Editing a helical minibinder against a VOC domain protein

The target is a VOC domain-containing protein from Chloroflexota: MTDTAGLPRSAGAPEQLRRTVPLLQVNSISETLAYYVDALGFSVDFCWPSEGPAKWAMVSRAQVSFMFTIDLGTSSSRFIAEKGNGVVLYVMIDDVKALYSELVGRGAIIVQDVHEFGGREQFSVADVNGYVIAFSQEFR

The starting binder has 82 residues: MEERVLSKKEMQKLFDEFAPYAIEKLKENPDADAEDLVREFLKQKGIKLDADNLDYFLDAAPMFFYLVASNLDAFEEFLKEQ

Predicted starting complex, target first:
């Protein structure tokens, strides 16, 4: 492993954290999939079961992935009455105005129009469940 | 066996077969390891781990497995609904 300047790292532990994939509880997987595909430009990678009402699904666009599950009603997965309460998902992107124009054209639910915060452009959308996704400009 | 890229529908069908396999194995051994189970499943299907488009399955299957392991009773019921 090397640092960002291309020099070999001395005998420290390598960086191991790679990415996160949120698992979001939703009211309807079919409505959620339709929104993520049509309004946000995602693709469905998997859903299960593939026939009848799905209980779990996974979507992706480029390197960004989300999983969805229904309320399972178990001790390990309790019902969430207000989806997305206390959570905003930040997705780092290159061209904020271009993505904003695309998502508006797709009919995405805009929560905050393009604005500047901390030297970065960003905007945010809501999904049909109430989860907020903020798209923020990646620093180089 | 001739190597080929799995279509999106073939990948979904593979996942549809993985789910009941995972549920069965977790009933037999609640401490089953996700990576071992995925490798054994693919071996039984004759699918090599280095197939070009398998990355999506290899990402999803262990995460699904952990969800099932934490909620096994619910997923057993969902399987009966099939």

Every structure and binding effect described here is a computational prediction, not a measurement.

The binder's helices 1, 3 and 4 rest on the target's strands, around the aromatic side chains F46, W48 and W56. Nearby, binder D59 and E81 form salt bridges with target R19 and K55. Edits always refer to the binder, and each variant is built on and compared with the running best, initially the starting design.

Problem. Binder F15 packs against target F46, W48 and W56, and binder F64 against the two tryptophans. Does F15I+F64H do anything to predicted binding?

Solution. Yes, it weakens it greatly, leaving no reliable pose. A smaller isoleucine and a more polar histidine probably cover the aromatic patch poorly.

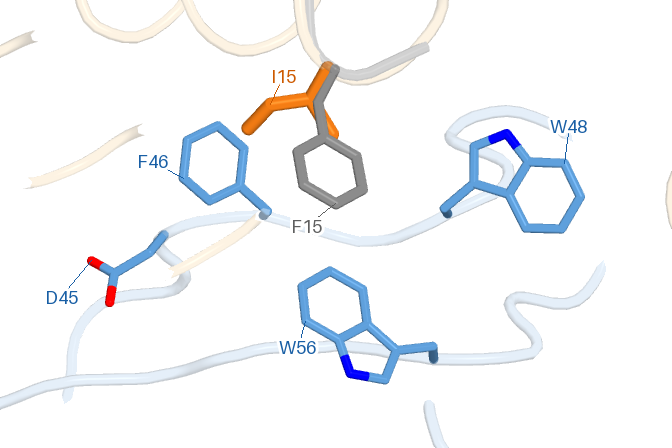
F15I overlaid on the earlier pose near target F46, W48 and W56, with old side chains gray, new ones orange and target residues blue. Each close-up shows one of several predicted models, with close polar atoms joined by dashes; the text follows the consensus of the predictions, so the two can differ.

Problem. Binder F15 meets those three aromatics, and L67 touches target W56. Does F15M+L67Q reduce predicted affinity?

Solution. Yes, it reduces it. M15 keeps target F46 and W56 but loses W48, and binder Y56 leaves target D45. Q67 retains W56 and hydrogen-bonds to target T69, apparently too little to offset the lost packing.

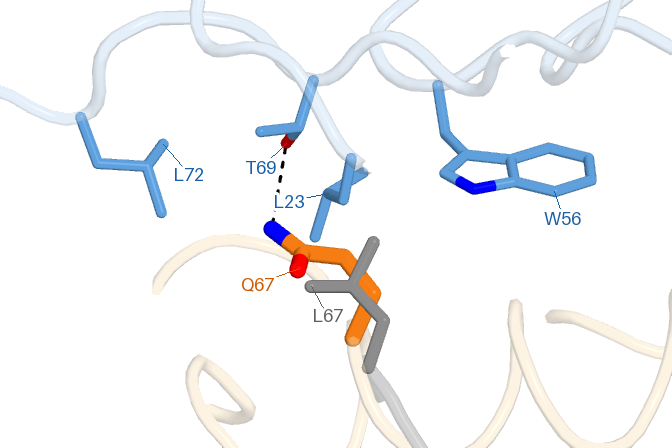
L67Q near target L23, W56, T69 and L72.

Problem. Next to F15 and its aromatic partners, binder D16 hydrogen-bonds to target S50. Can you tell whether F15D+D16I damages the modelled interface?

Solution. Yes, binding likely suffers badly, and no convincing complex emerges. The pair would put a charge against aromatic rings while removing a hydrogen-bonding group.

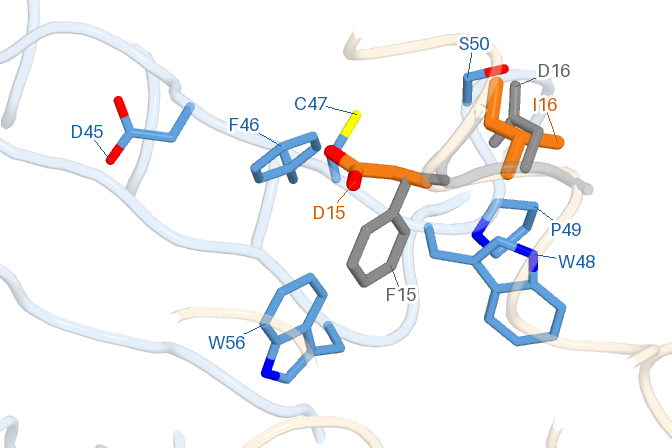
F15D+D16I overlaid on the earlier pose near target F46, W48, S50 and W56.

Problem. Binder A60 sits against target F46, and F75 against target W48 and L72. Is predicted binding better after A60I+F75V?

Solution. No, it is far worse, with no dependable placement. Isoleucine may crowd a snug site, while valine may leave a gap.

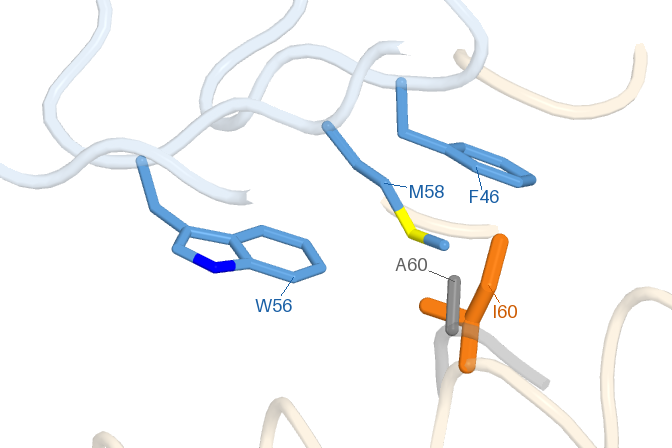
A60I near target F46, W56 and M58.

Problem. Binder D59 pairs with target R19, and F64 lies against target W48 and W56. Does D59N+F64A affect predicted binding at all?

Solution. Yes, it weakens it sharply, and the pose becomes uncertain. Losing the charge, the ring or both could be responsible.

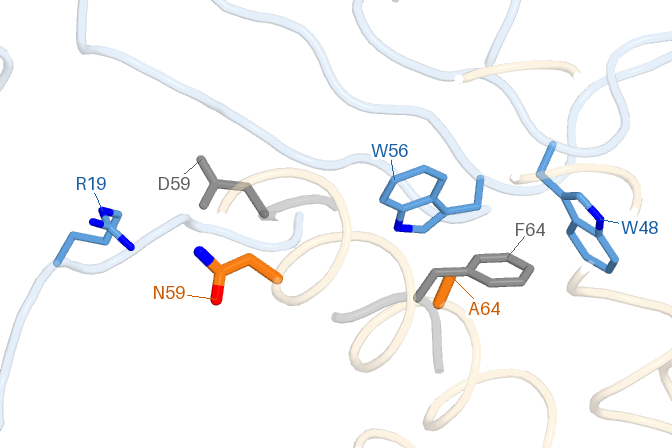
D59N+F64A near target R19, W48 and W56.

Problem. Binder F57 touches target F46, and F78 spans target W48, K55 and L72. Does F57Y+F78T lower the computed affinity?

Solution. Yes, by a lot. Y57 keeps F46, while T78 trades L72 for target P49. Binder K8 and Y56 gain polar links to target D45, but binder E81 loses its salt bridge and Q82 its contact. Shrinking F78 may loosen helix 4.

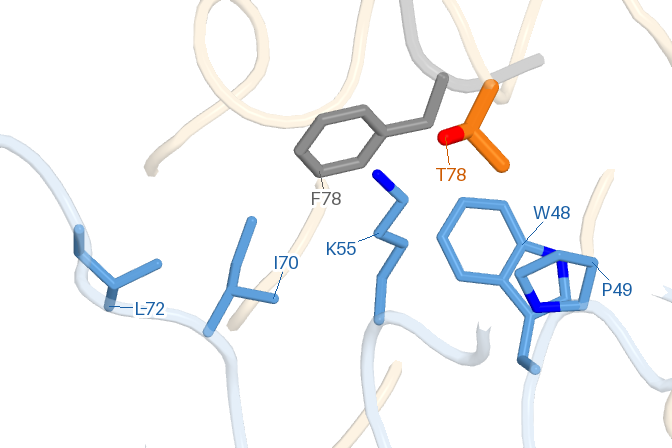
F78T near target W48, P49, K55 and L72.

Problem. Binder M63 contacts target V21, M58 and M67, while K80 has no lasting target contact. Does M63L+K80A harm the modelled interface?

Solution. No, it likely benefits binding, and this variant becomes the running best. L63 holds only M67 in this model and A80 stays clear, so contacts do not explain the gain. Leucine's lower flexibility or alanine's preference for helices might contribute.

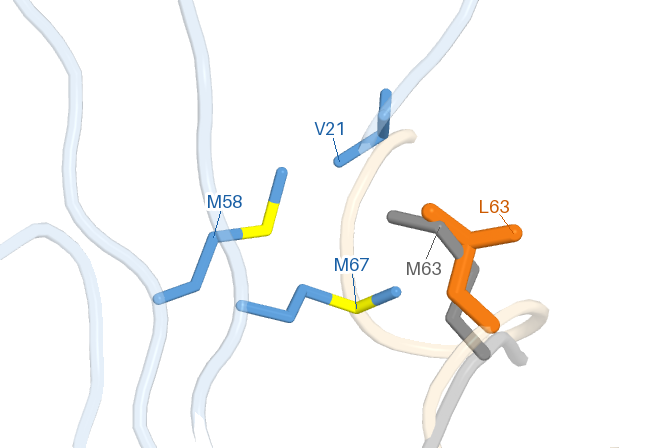
M63L near target V21, M58 and M67.

Problem. Binder A19 touches target W48, while N71 rests on target L72 and T74, hydrogen-bonding to the latter. Is binding expected to improve with A19F+N71Y?

Solution. No, it is much worse, without a credible pose. Either site may lack room for a ring, and the asparagine's hydrogen bond is probably forfeited.

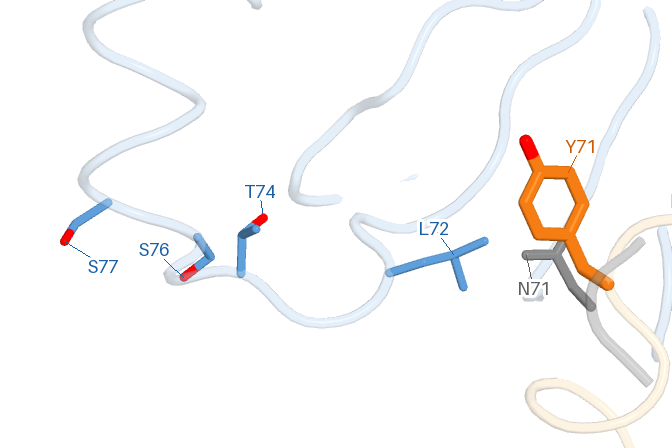
N71Y near target L72, T74 and S76.

Problem. Binder P20 grazes target W48, and F78 now covers target W48, K55, I70 and L72. Does P20M+F78R change predicted binding?

Solution. Yes, it weakens it severely. M20 still only grazes W48. R78 hydrogen-bonds to the backbone of target D71 but gives up W48 and L72, and binder E81's salt bridge and S70's hydrogen bond to target S76 disappear. Arginine seems a poor fit for a largely nonpolar site beside a lysine.

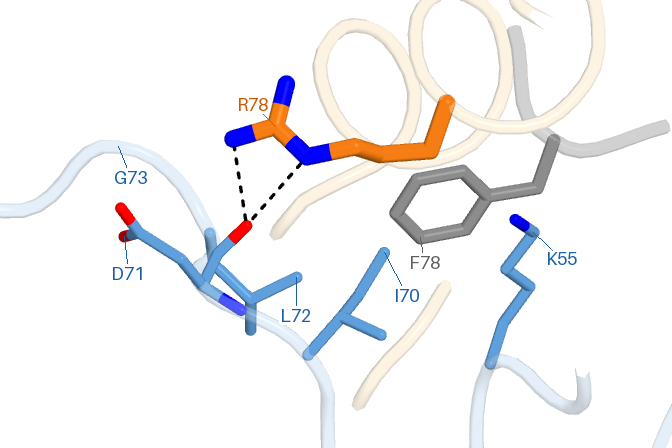
F78R near target K55, I70, D71 and L72, with the old binder overlaid on the new pose.

Problem. Binder F57 leans on target F46, and F64 on target W48 and W56. Does F57L+F64E reduce predicted affinity?

Solution. Yes, drastically, and no trustworthy pose remains. Burying glutamate against tryptophans is probably costly, though the leucine may also contribute.

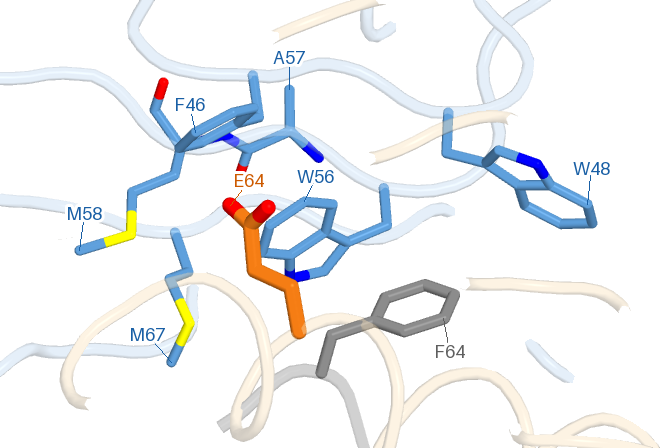
F64E overlaid on the earlier pose near target F46, W48 and W56.

Problem. Binder L58 has no regular target contact, and A60 meets target F46. Can you say whether L58P+A60E damages the modelled interface?

Solution. Yes, binding likely suffers heavily, with no settled arrangement. Proline could disrupt helix 3, and glutamate brings bulk and charge against a ring.

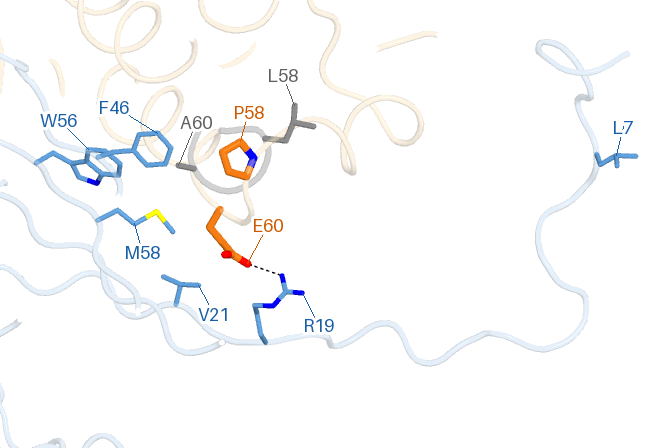
L58P+A60E near target R19, F46 and M58.

Problem. Binder P20 skims target W48, and Y56 packs against target D45 and F46. Is predicted binding better after P20N+Y56K?

Solution. Better, yes, and both edits join M63L+K80A in the running best. N20 hydrogen-bonds to W48 and K56 keeps F46, although binder F15 loses W48. The new bond or the removal of a helical proline may help. Lysine could also suit the acidic D45, though no salt bridge appears.

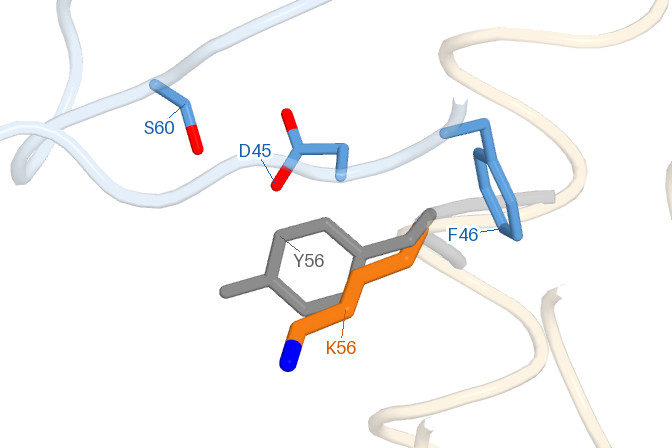
Y56K near target D45, F46 and S60.

Problem. Binder F15 now contacts target F46 and W56, and F75 contacts target W48 and L72. Does F15S+F75M do anything to computed binding?

Solution. Yes, it weakens it greatly, and the binder cannot be placed with confidence. Removing both rings probably leaves the aromatic patch underfilled.

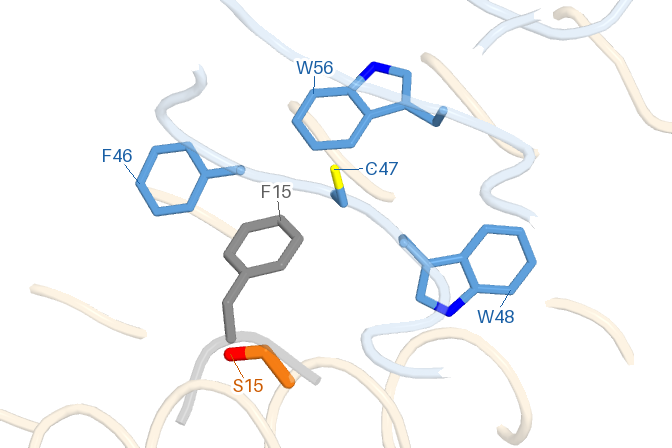
F15S near target F46, W48 and W56.

Problem. Binder L67 touches target W56 and T69, while A74 brushes target L72 and T74. Does L67H+A74V lower predicted affinity?

Solution. Yes, substantially. H67 adds contact with target L23 and a hydrogen bond to T69, while V74 stays peripheral. However, binder N20 and S70 lose their hydrogen bonds, suggesting that the bulkier pair shifts the fit.

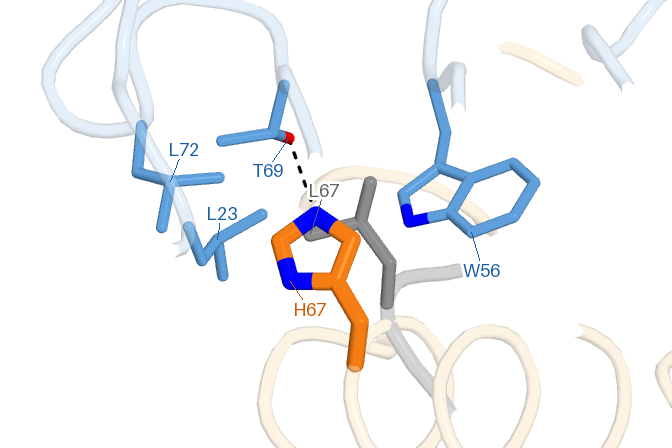
L67H near target L23, W56 and T69.

Problem. Binder F15 rests on target F46 and W56, and D16 hydrogen-bonds to the side chain and backbone of target S50. Does F15V+D16S hurt the modelled interface?

Solution. Yes, binding likely suffers badly, and the pose is unreliable. Both replacements may be too short to reach their partners.

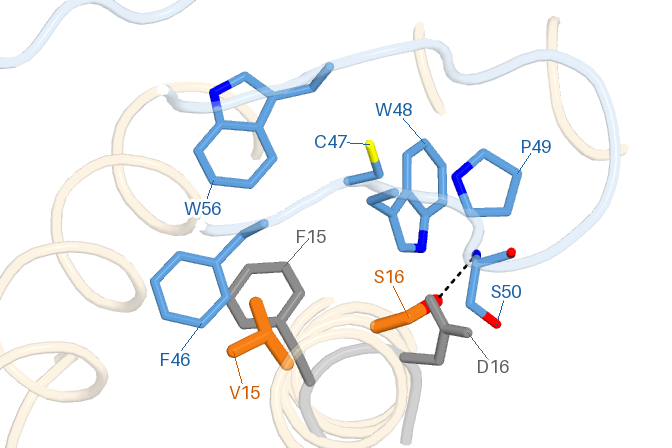
F15V+D16S near target F46, S50 and W56.

Problem. Binder M11 touches target F46, and Q82 touches target P49. Is predicted binding better with M11I+Q82I?

Solution. No, it is far worse. I11 keeps F46, but I82 lets go of the target. Binder F15 regains target W48, while binder N20 and S70 lose their hydrogen bonds. Branched I11 might displace helix 1, though the contacts hardly explain so large a drop.

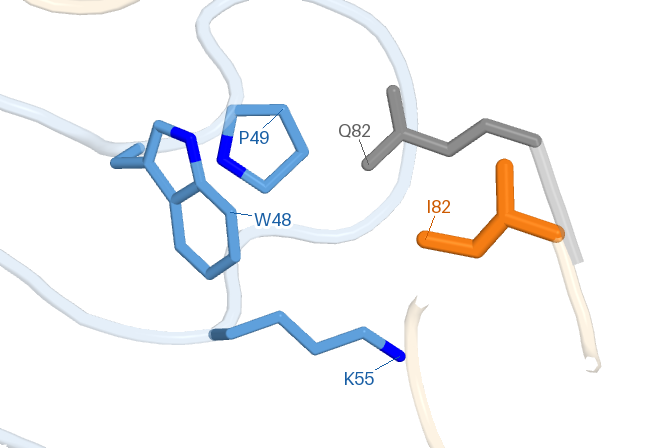
Q82I near target W48, P49 and K55.

The best design overall carries P20N+Y56K+M63L+K80A and has a confidently predicted interface: MEERVLSKKEMQKLFDEFANYAIEKLKENPDADAEDLVREFLKQKGIKLDADNLDKFLDAAPLFFYLVASNLDAFEEFLAEQ

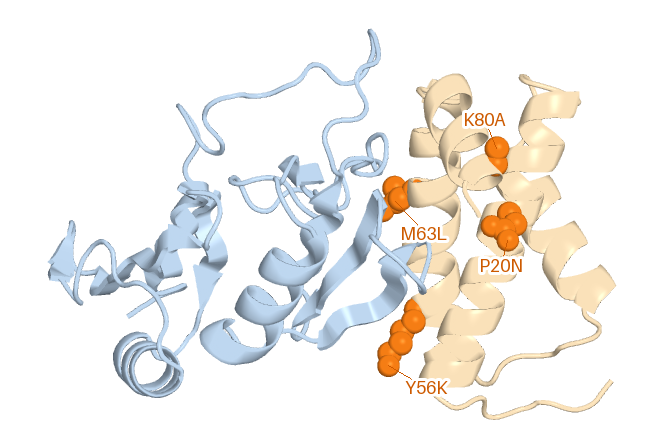
The final complex, with the target pale blue, the binder pale orange and the changed side chains as orange spheres.

Because edits came in pairs, lessons about single positions remain inferences. The predictions favor phenylalanines at binder positions 15, 64, 75 and 78, covering target F46, W48, W56 and L72. They also favor small alanines at 19 and 60, and leucines at 63 and 67, which in the final model meet target V21 and M67, and W56 and T69, respectively.

Around that core, the favored design links binder D16 to target S50, N20 to W48, S70 to S76 and N71 to T74 by hydrogen bonds. It keeps binder D59 and E81 paired with target R19 and K55, and accommodates lysine at binder position 56.

The predictions argue against shrinking the core rings, placing charges among the aromatics, enlarging the small residues or putting proline in helix 3. They also caution against trading nonpolar packing for a hydrogen bond, since both variants that bonded binder position 67 to target T69 fared worse.